# Binding the Helix and Tail of a Head-Tail Connector Protein: Worked Problems

The surface in question is a patch where helices meet the end of the target chain. The helices offer mostly aromatic side chains, with an acidic residue nearby. The tail adds an arginine, a tryptophan, a proline and a valine. An antibody covering this patch needs greasy surfaces for the rings and well-placed hydrogen bonds for the exposed backbone.

The target is a head-tail connector protein from Dethiosulfovibrionaceae, of a kind that helps join the head and tail of a phage. All structures and binding effects described here are computed, and none has been tested in the laboratory.

Target sequence: MTVTEPITLDEAKAHLRVEFADDDAYISALITAAREYAEAFQNRLIAARTWGEGETAPEGETVEPAGAMERQAMLLLIGHWYANREAVAVGASGSEVPLAATELLYFNRRWPV

Starting antibody, heavy and light variable domains: VH: QVQLVQSGAEVKKPGASVKVSCKASGYTFTDLYIHWVRQAPGQGLEYMGWIRPDNGKTNYAQKFQGRVTMTRDTSISTVYMEVRRLRSDDTAVYYCATGYDTLDVWGQGTLVTVSS VL: DIVMTQSPSSLSASVGDRVTITCRASQNVGIVFHWYQHEPGKAPKLLIYAASRLQGGVTSRFSGSGSGTDFTLTISTLQPEDFATYYCLQTLDFPPTFGGGTKVDIK

Backbone model:
């Protein structure tokens, strides 16, 4: 199973105003983390999945592609974590998730299972 | 206008079962989950579980697992909630409720009295 | 299950008083938190959703604040119709859980 991220590396770098490649691997990890956070928060899949030969999608798992609000929330998460990289690395907790990001994600949230 | 209308009050003996209906109108029945909440006399609100009317899937709070069954009939936009093996502490007002991300439309409530 | 602890369990107040009710969640619920009003004999009524957003048709005398684990409902100027029991609810995780309620009585 392969996931196509809703936010590309180029989009994330444009949002961050990062023009060098040194942090590409880290920013790619933030993209994945932002998408996983958004999916967990909304109780739904928002990124396209491609299933390998002989694989089938789990029953009841439908992808509803990320809209503008989800994309903006993911960019805010990426920006927040990138700007606070040092605080996270030393275990500081004062910058967990921006309120603006969760307010955007609340709109299309589904009931928890 | 979104509306939930419940069946009338019931009086039951311990050990019996009760089935309360909840008829939805004013929206596409299969779009929203139906939740059940009860309140025993002198107690607070207690969440019981939900049903998805589109596919009939349910999820029950652990306290009610094994005694509660929720079903639906999409042809009449109605959900049913059944409590089996009733005890006197099942005496309560039972509400159905719905909403996208919280419970904003409620049925009028159904009093179920369990007495010997 | 996430435990919602309301304070106080009851209070007595006069018309015109400012009333503050608190709710603490046993885990971080972010803003996935709501306030309800319940009068005996009526269905519960949604007042505040997503911690601070006023439900349509609800008087602006009600306001909500907080995020994470600590939440507050405020009634700025208590009116005769506000004597009821108030419940908090989290819907972040299954099962959704209510607080124990706060009964607001006439002093």
């Amino acid at each position: 199973m392969t996931v196509t991220e809703p936010i590309t590396l180029d989009e994330a770098k444009a949002h961050l105003r990062v023009e060098f490649a040194d942090d590409d691997a880290y920013i790619s990890a933030l993209i994945t983390a932002a998408r996983e956070y958004a999916e967990a928060f909304q109780n739904r899949l928002i990124a396209a999945r491609t299933w390998g030969e002989g694989e089938t999608a789990p029953e009841g798992e439908t992808v509803e592609p990320a809209g503008a609000m989800e994309r903006q929330a993911m960019l805010l998460l990426i920006g927040h974590w990138y700007a606070n990289r040092e605080a996270v690395a030393v275990g500081a907790s004062g910058s967990e998730v921006p309120l603006a990001a969760t307010e955007l994600l609340y709109f299309n949230r589904r009931w928890p299972v | 206008q979104v509306q939930l209308v419940q069946s009338g009050a019931e009086v039951k003996k311990p050990g019996a079962s009760v089935k309360v209906s909840c008829k939805a109108s004013g929206y596409t029945f299969t779009d929203l989950y139906i939740h059940w909440v009860r309140q025993a006399p002198g107690q607070g609100l207690e969440y019981m579980g939900w049903i998805r009317p589109d596919n009939g899937k349910t999820n029950y709070a652990q306290k009610f697992q094994g005694r509660v069954t929720m079903t639906r009939d999409t042809s009449i936009s109605t959900v049913y909630m059944e409590v089996r093996r009733l005890r006197s502490d099942d005496t309560a007002v039972y509400y159905c409720a719905t909403g996208y991300d919280t419970l904003d439309v409620w049925g009028q409530g159904t009093l179920v009295t369990v007495s010997s | 299950d996430i435990v919602m602890t309301q304070s106080p369990s009851s209070l007595s107040a006069s018309v015109g008083d400012r009333v503050t009710i608190t709710c603490r969640a046993s885990q971080n619920v972010g803003i996935v938190f709501h306030w309800y009003q319940h009068e005996p004999g009526k269905a519960p009524k949604l007042l505040i959703y997503a911690a601070s957003r006023l439900q349509g048709g609800v008087t602006s005398r009600f306001s909500g604040s907080g995020s994470g684990t600590d939440f507050t409902l405020t009634i700025s100027t208590l009116q005769p119709e506000d004597f009821a029991t108030y419940y908090c609810l989290q819907t972040l995780d299954f099962p959704p859980t209510f607080g124990g309620g706060t009964k607001v009585d006439i002093k």

Numbering runs sequentially along each chain shown, not by an antibody scheme.

In the starting model, the heavy chain surrounds the target's W111 with Y33, H35 and L103, while the backbones of G99 and Y100 hydrogen-bond to it. Heavy-chain W50 reaches P112 and V113, and D101 meets the target's Y106. On the light chain, V32, H34 and A50 lie against Y106, V32 also touches F41, and I31 rests on E103. T91 and L92 hold R109 through their backbones, and F94 covers P112 and V113.

Each variant is compared with the working design, which changes only when a variant improves on it.

## 1. Light-chain A50V and T91Y

Problem: Light-chain A50, in CDR-L2, rests against the target's Y106. Light-chain T91, in CDR-L3, sits against W111 and hydrogen-bonds to R109 through its backbone. What happens when both side chains grow, to valine and tyrosine?

Solution: Predicted binding is greatly reduced, and the working design stays as it is. The model finds no placement it can trust, so no new contacts can be read. Both side chains are larger than those they replace, so crowding is a plausible cause, but the pair can't show which substitution matters more.

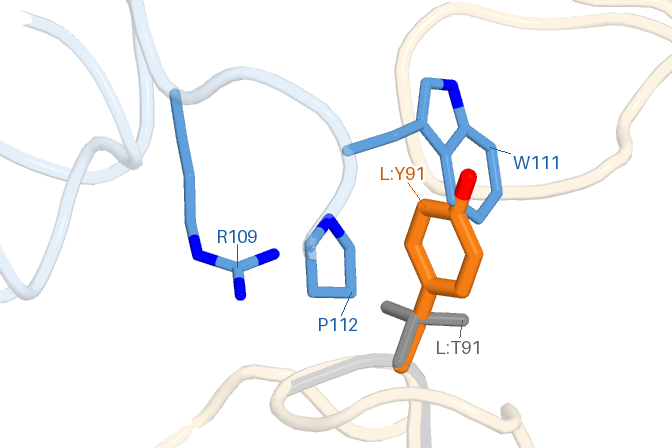
Light-chain T91Y laid onto the earlier design's pose, with the old side chain gray, the new one orange and target residues R109, W111 and P112 blue. Here and below, any dashes link polar atoms that lie close in one sampled model; the text follows the consensus of the predictions, so the two can differ.

## 2. Heavy-chain Y100S and light-chain L92K

Problem: Heavy-chain Y100, in CDR-H3, hydrogen-bonds to the target's W111 through its backbone. Light-chain L92, in CDR-L3, does the same with R109. Does it matter if the side chains become serine and lysine?

Solution: Predicted binding is essentially unchanged, and neither substitution is carried forward. Both backbone hydrogen bonds remain. That probably explains the tolerance, since the listed contacts at these positions don't depend on the side chains.

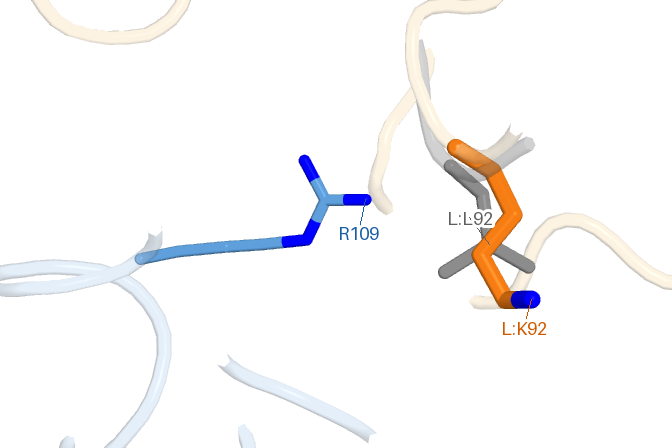
Close-up of light-chain L92K beside target residue R109.

## 3. Heavy-chain G99T and light-chain V32P

Problem: Heavy-chain G99, in CDR-H3, gives a backbone hydrogen bond to the target's W111. Light-chain V32, in CDR-L1, fills space against F41 and Y106. Can threonine and proline take over?

Solution: This variant is less likely to bind, by the model, and the working design is kept. Neither new residue has a dependable placement. Threonine adds bulk where glycine has no side chain, and proline restricts the backbone, so either could disturb its loop. The result doesn't separate them.

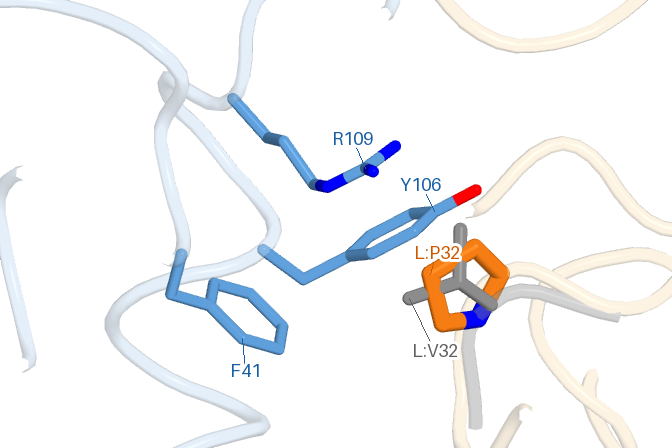
Close-up of light-chain V32P with target residues F41, Y106 and R109.

## 4. Light-chain T91V and P96K

Problem: Light-chain T91 still pairs its backbone hydrogen bond to the target's R109 with contact on W111. P96, also in CDR-L3, only grazes W111. How do valine at 91 and lysine at 96 fare?

Solution: Predicted binding drops sharply, so both substitutions are discarded. The model again offers no reliable pose. Valine is close to threonine in size but lacks its hydroxyl, while lysine brings a charge close to an aromatic ring. Either change may contribute, and the contacts don't settle the matter.

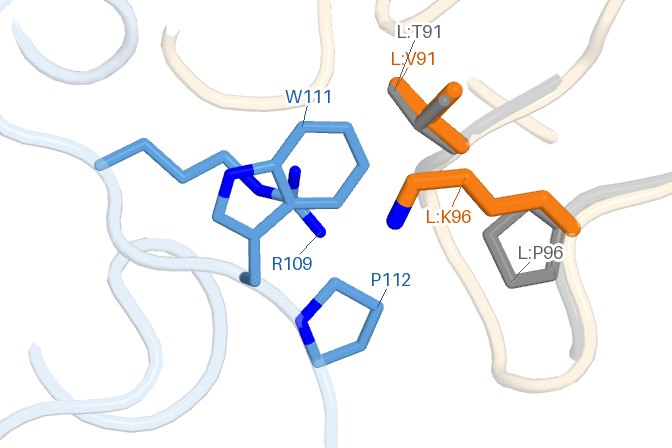
Light-chain T91V and P96K laid onto the earlier design's pose, near target residues R109, W111 and P112.

## 5. Heavy-chain T102E and light-chain T91D

Problem: Heavy-chain T102, in CDR-H3, makes only slight contact with the target's W111. Light-chain T91 holds R109 and W111 as before. Both now become acidic, facing a target that has an arginine here. Does the added charge help?

Solution: Predicted binding is reduced, and the working design remains in place. The new contacts look attractive: heavy-chain E102 hydrogen-bonds to Y106, and light-chain D91 adds a salt bridge to R109 while keeping its earlier contacts. However, heavy-chain G99 loses its backbone hydrogen bond to W111. That loss may offset the gains, though the contacts alone don't prove it.

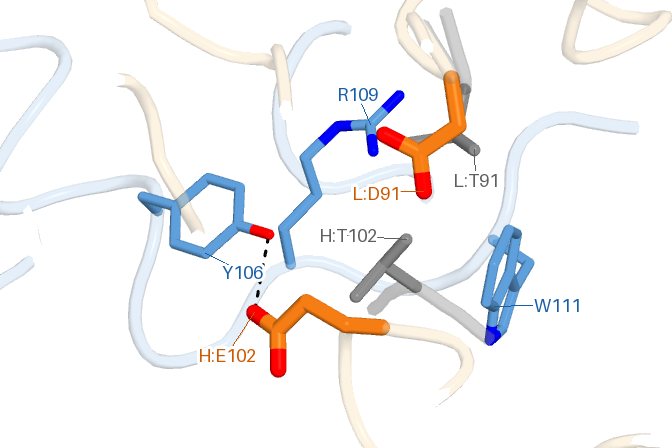
Close-up of light-chain T91D and heavy-chain T102E with target residues Y106, R109 and W111.

## 6. Heavy-chain G99Y and light-chain A50F

Problem: Heavy-chain G99 supplies its backbone hydrogen bond to the target's W111, and light-chain A50 lies against Y106. Would aromatic side chains at both places add useful contact with this ring-rich surface?

Solution: By the model, this variant is far less likely to bind, and neither substitution is kept. No trustworthy pose emerges. Both residues are very small and both replacements are large, so lack of room is the simplest inference. The pair leaves their separate effects unknown.

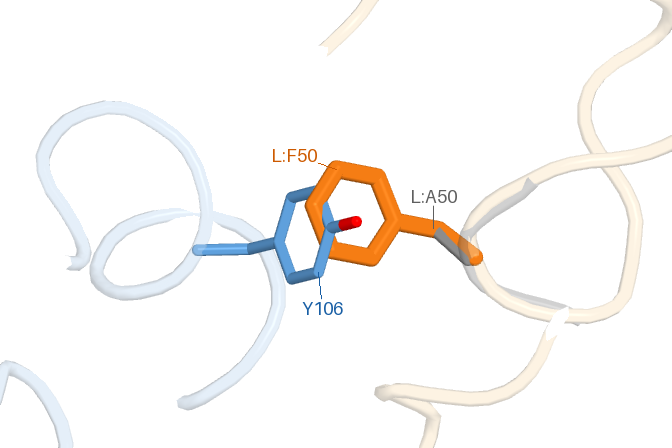
Light-chain A50F laid onto the earlier design's pose, near target residue Y106.

## 7. Light-chain L92M and P96L

Problem: Light-chain L92 holds the target's R109 by its backbone, and P96 makes slight contact with W111. What do methionine and leucine do at these CDR-L3 positions?

Solution: Predicted binding is improved, and both substitutions enter the working design. M92 keeps the backbone hydrogen bond and adds contact with F41, while L96 settles against W111 and P112. I31 also gains contact with Y106, as H34 loses its own. The added nonpolar contact is a likely reason, with the credit shared between the two.

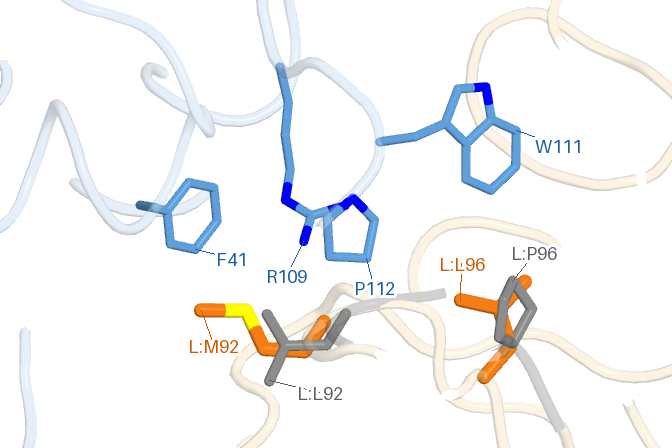
Close-up of light-chain L92M and P96L with target residues F41, R109, W111 and P112.

## 8. Light-chain G30E and Y49F

Problem: Light-chain G30, in CDR-L1, has no steady contact with the target. Y49, a framework residue, merely brushes Y106. What follows from a glutamate at 30 and the loss of a hydroxyl at 49?

Solution: Predicted binding improves again, and both substitutions are carried forward. E30 hydrogen-bonds to the target's Y37 and touches F41 and T102, whereas F49 still only brushes Y106. I31 now touches the target's T102 instead of Y106, and H34 regains Y106. The new contacts at 30 suggest that E30 matters, but no variant tests it apart from Y49F.

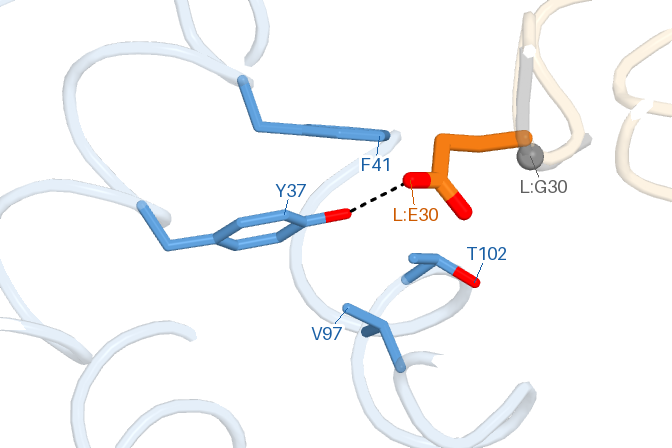
Close-up of light-chain G30E with target residues Y37, F41, V97 and T102.

## 9. Light-chain E30M and M92W

Problem: Light-chain E30 now hydrogen-bonds to the target's Y37 and touches F41 and T102. M92 touches F41 and holds R109 by its backbone. Could larger nonpolar contact replace the polar one?

Solution: Predicted binding is about the same, so the working design keeps E30 and M92. M30 retains F41 but loses Y37 and T102. W92 keeps its earlier contacts and adds side-chain contact with R109. One change may compensate for the other, which would leave little net effect.

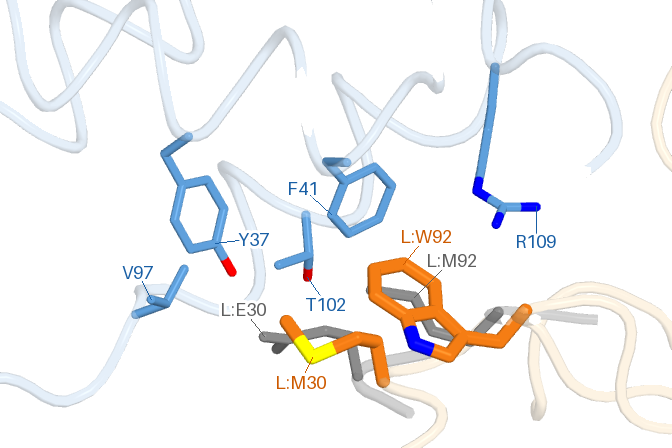
Close-up of light-chain E30M and M92W with target residues Y37, F41, V97, T102 and R109.

## 10. Heavy-chain T102N and light-chain T91R

Problem: Heavy-chain T102 lightly touches the target's Y106 and W111. Light-chain T91 contacts W111 and hydrogen-bonds to R109 through its backbone. How well do asparagine and arginine suit these places?

Solution: Predicted binding is much reduced, and both substitutions are dropped. The model has no confident placement for either. Light-chain R91 is bulky and brings a positive charge close to the target's R109, so repulsion is a reasonable suspicion, though the effect of N102 can't be excluded.

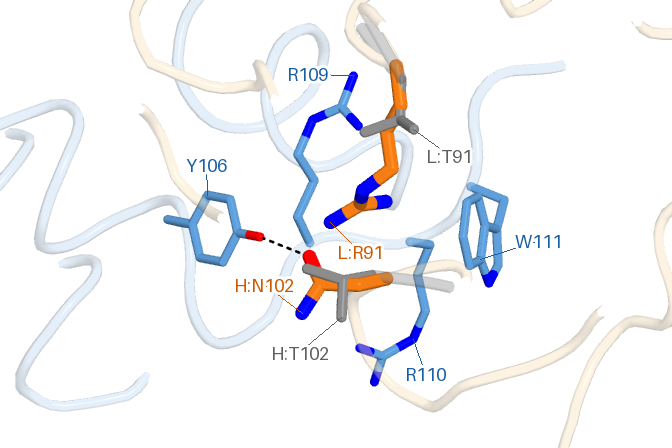
Close-up of light-chain T91R and heavy-chain T102N with target residues Y106, R109, R110 and W111.

## 11. Heavy-chain Y100L and light-chain I31K

Problem: Heavy-chain Y100 lightly touches the target's R109 and W111. Light-chain I31, in CDR-L1, rests against T102 and E103. With acidic E103 so near, is lysine at 31 a good exchange, alongside leucine at 100?

Solution: The variant is less likely to bind, by the model, and the working design stands. K31 moves to L99 and forms no salt bridge with E103. L100 keeps only a slight touch on W111, and light-chain H34 loses Y106. Replacing a nonpolar side chain with a charged one may cost useful contact at 31, but Y100L is also present.

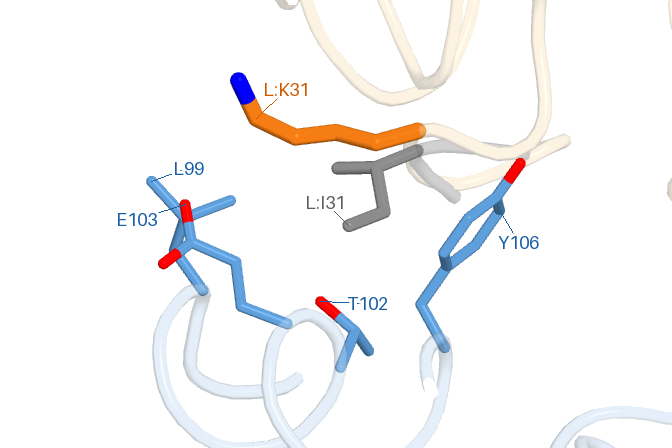
Close-up of light-chain I31K with target residues L99, T102, E103 and Y106.

## 12. Heavy-chain N59W and Y100W

Problem: Heavy-chain N59, in CDR-H2, barely meets the target's V113, and Y100 has light contact with R109 and W111. Do two tryptophans strengthen this edge?

Solution: Predicted binding is effectively unchanged, and neither tryptophan is retained. W59 finds no steady contact. W100 lies against R110 and hydrogen-bonds to W111 through its backbone. Elsewhere, Y33 gains V113 and F94 gains W111, but W50 loses its hydrogen bond to P112, M92 loses F41 and L96 loses P112. Gains and losses appear to balance.

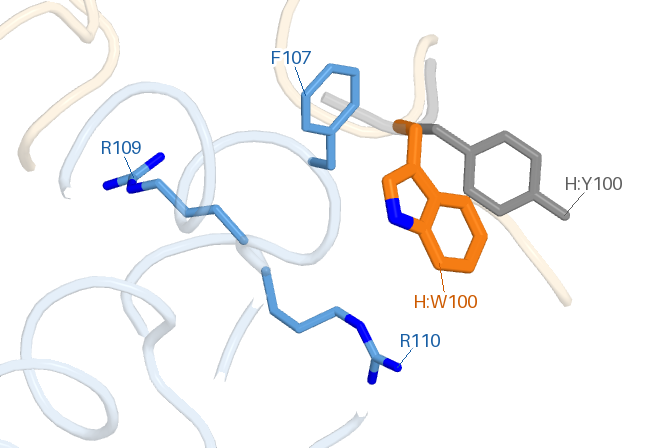
Close-up of heavy-chain Y100W with target residues F107, R109 and R110.

## 13. Light-chain V32D and F94L

Problem: Light-chain V32 now touches the target's F41, Y106 and R109, while F94, in CDR-L3, covers P112 and V113. Can aspartate and leucine do these jobs?

Solution: Predicted binding falls steeply, and the working design is unaltered. No dependable pose is found. Aspartate puts a charge where valine meets two aromatic rings, a likely penalty despite the nearby arginine. Leucine also gives up the aromatic ring at 94, so the blame remains shared.

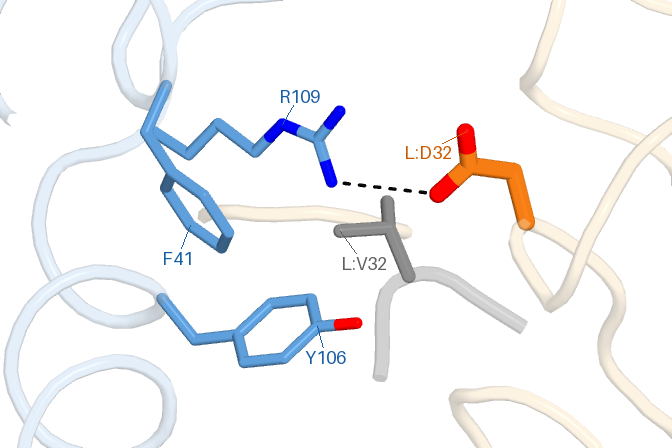
Close-up of light-chain V32D with target residues F41, Y106 and R109.

## 14. Heavy-chain D101E and light-chain D93E

Problem: Heavy-chain D101, in CDR-H3, lies against the target's Y106 and hydrogen-bonds to it through its backbone. Light-chain D93 lightly touches R109 and P112. Does lengthening both acids change anything?

Solution: Predicted binding holds level, and the original aspartates stay. E101 keeps its contacts and adds F107, while E93 touches only P112. Light-chain V32 loses Y106 and M92 loses F41. The charge is preserved at both positions, which may be why the overall effect is so small.

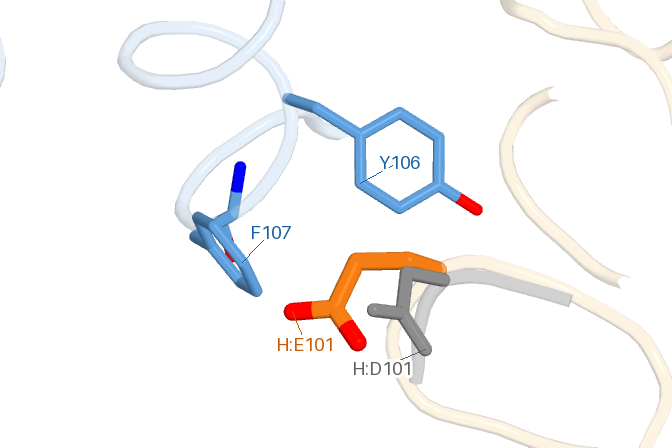
Close-up of heavy-chain D101E with target residues Y106 and F107.

## 15. Heavy-chain Y100K and D101N

Problem: Heavy-chain Y100 has light contact with the target's R109 and W111, and its neighbor D101 holds Y106 as described above. What do lysine and asparagine do at the tip of this loop?

Solution: Predicted binding is improved, and both substitutions join the working design. The K100 side chain hydrogen-bonds to the backbone of F107, and its own backbone bonds to W111. The N101 side chain reaches the backbones of Y106 and F107, while its earlier contacts remain. Light-chain M92 loses F41. The added polar contacts plausibly outweigh that loss, but the two substitutions aren't tested separately.

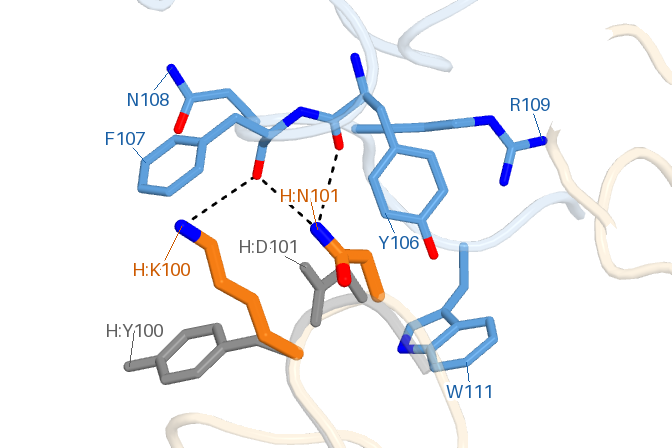
Close-up of heavy-chain D101N and Y100K with target residues Y106, F107, N108, R109 and W111.

## 16. Heavy-chain T102G and light-chain I31N

Problem: Heavy-chain T102 lightly touches the target's Y106 and W111, and light-chain I31 rests against T102 and E103. Are glycine and asparagine adequate replacements?

Solution: The model rates this variant far less likely to bind, and the working design is kept. G102 only brushes V113, and N31 only brushes Y106. K100 loses its backbone hydrogen bond to W111, and N101 loses both its backbone and side-chain hydrogen bonds to Y106. These losses fit the outcome, though they can't be assigned to one substitution.

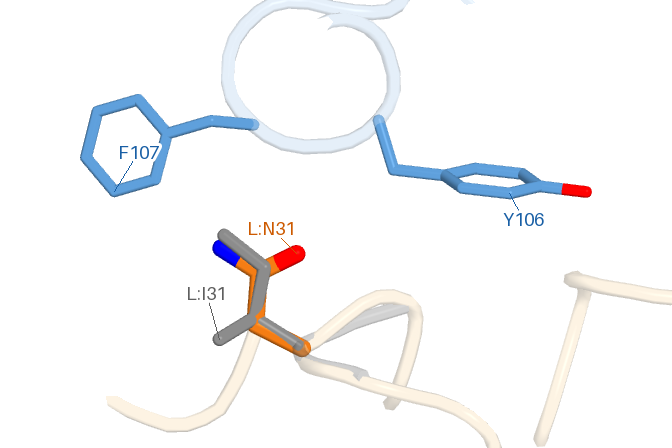
Close-up of light-chain I31N, with the old binder laid onto the new pose, near target residues Y106 and F107.

## The final design

The best design overall is the working design after variant 15. It carries heavy-chain Y100K and D101N with light-chain G30E, Y49F, L92M and P96L. Its predicted binding is far better than that of the starting antibody.

Final antibody, heavy and light variable domains: VH: QVQLVQSGAEVKKPGASVKVSCKASGYTFTDLYIHWVRQAPGQGLEYMGWIRPDNGKTNYAQKFQGRVTMTRDTSISTVYMEVRRLRSDDTAVYYCATGKNTLDVWGQGTLVTVSS VL: DIVMTQSPSSLSASVGDRVTITCRASQNVEIVFHWYQHEPGKAPKLLIFAASRLQGGVTSRFSGSGSGTDFTLTISTLQPEDFATYYCLQTMDFPLTFGGGTKVDIK

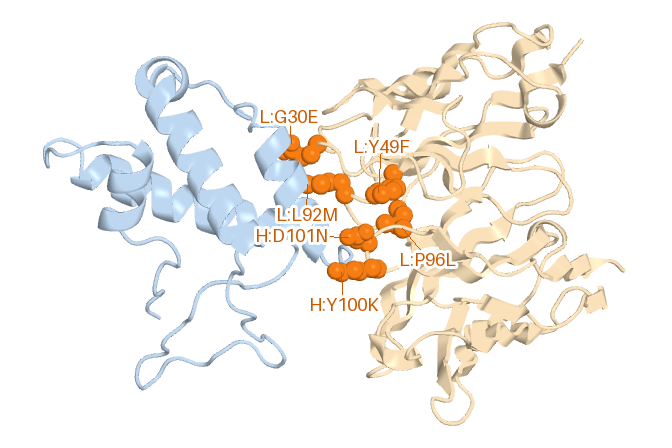
The whole final complex, with the target pale blue, the binder pale orange and the side chains that differ from the start shown as orange spheres.

## What this target wants from a binder

The predictions favor a nonpolar, partly aromatic pocket around the target's W111, P112 and V113. Heavy-chain Y33, H35, W50 and L103 and light-chain F94 and L96 supply it in the final model. Most of these were never varied, so their importance is inferred from contacts alone. Leucine at light-chain 96 appears in an improved variant, lysine in a much poorer one.

Heavy-chain 99 and light-chain 50 seem to want very small residues, since every larger replacement accompanies a loss. Light-chain 91 is best left as threonine: tyrosine, valine, aspartate and arginine all come with reduced predicted binding, even when aspartate forms a salt bridge. Light-chain 31 and 32 appear to favor their nonpolar isoleucine and valine. Threonine at heavy-chain 102 also outlasts glutamate, asparagine and glycine. All these losses come from paired substitutions, so each lesson is a tendency, not proof.

Polar chemistry is favored where it reaches a partner. Lysine and asparagine at heavy-chain 100 and 101 bond to the exposed backbone around F107, and glutamate at light-chain 30 bonds to Y37, although methionine there, paired with M92W, scores no worse. Light-chain 92 is forgiving, because its backbone holds R109 whatever the side chain.

The main things to avoid are bulk in tight places, charge against the aromatic rings, and trust in a single new contact when others may be lost.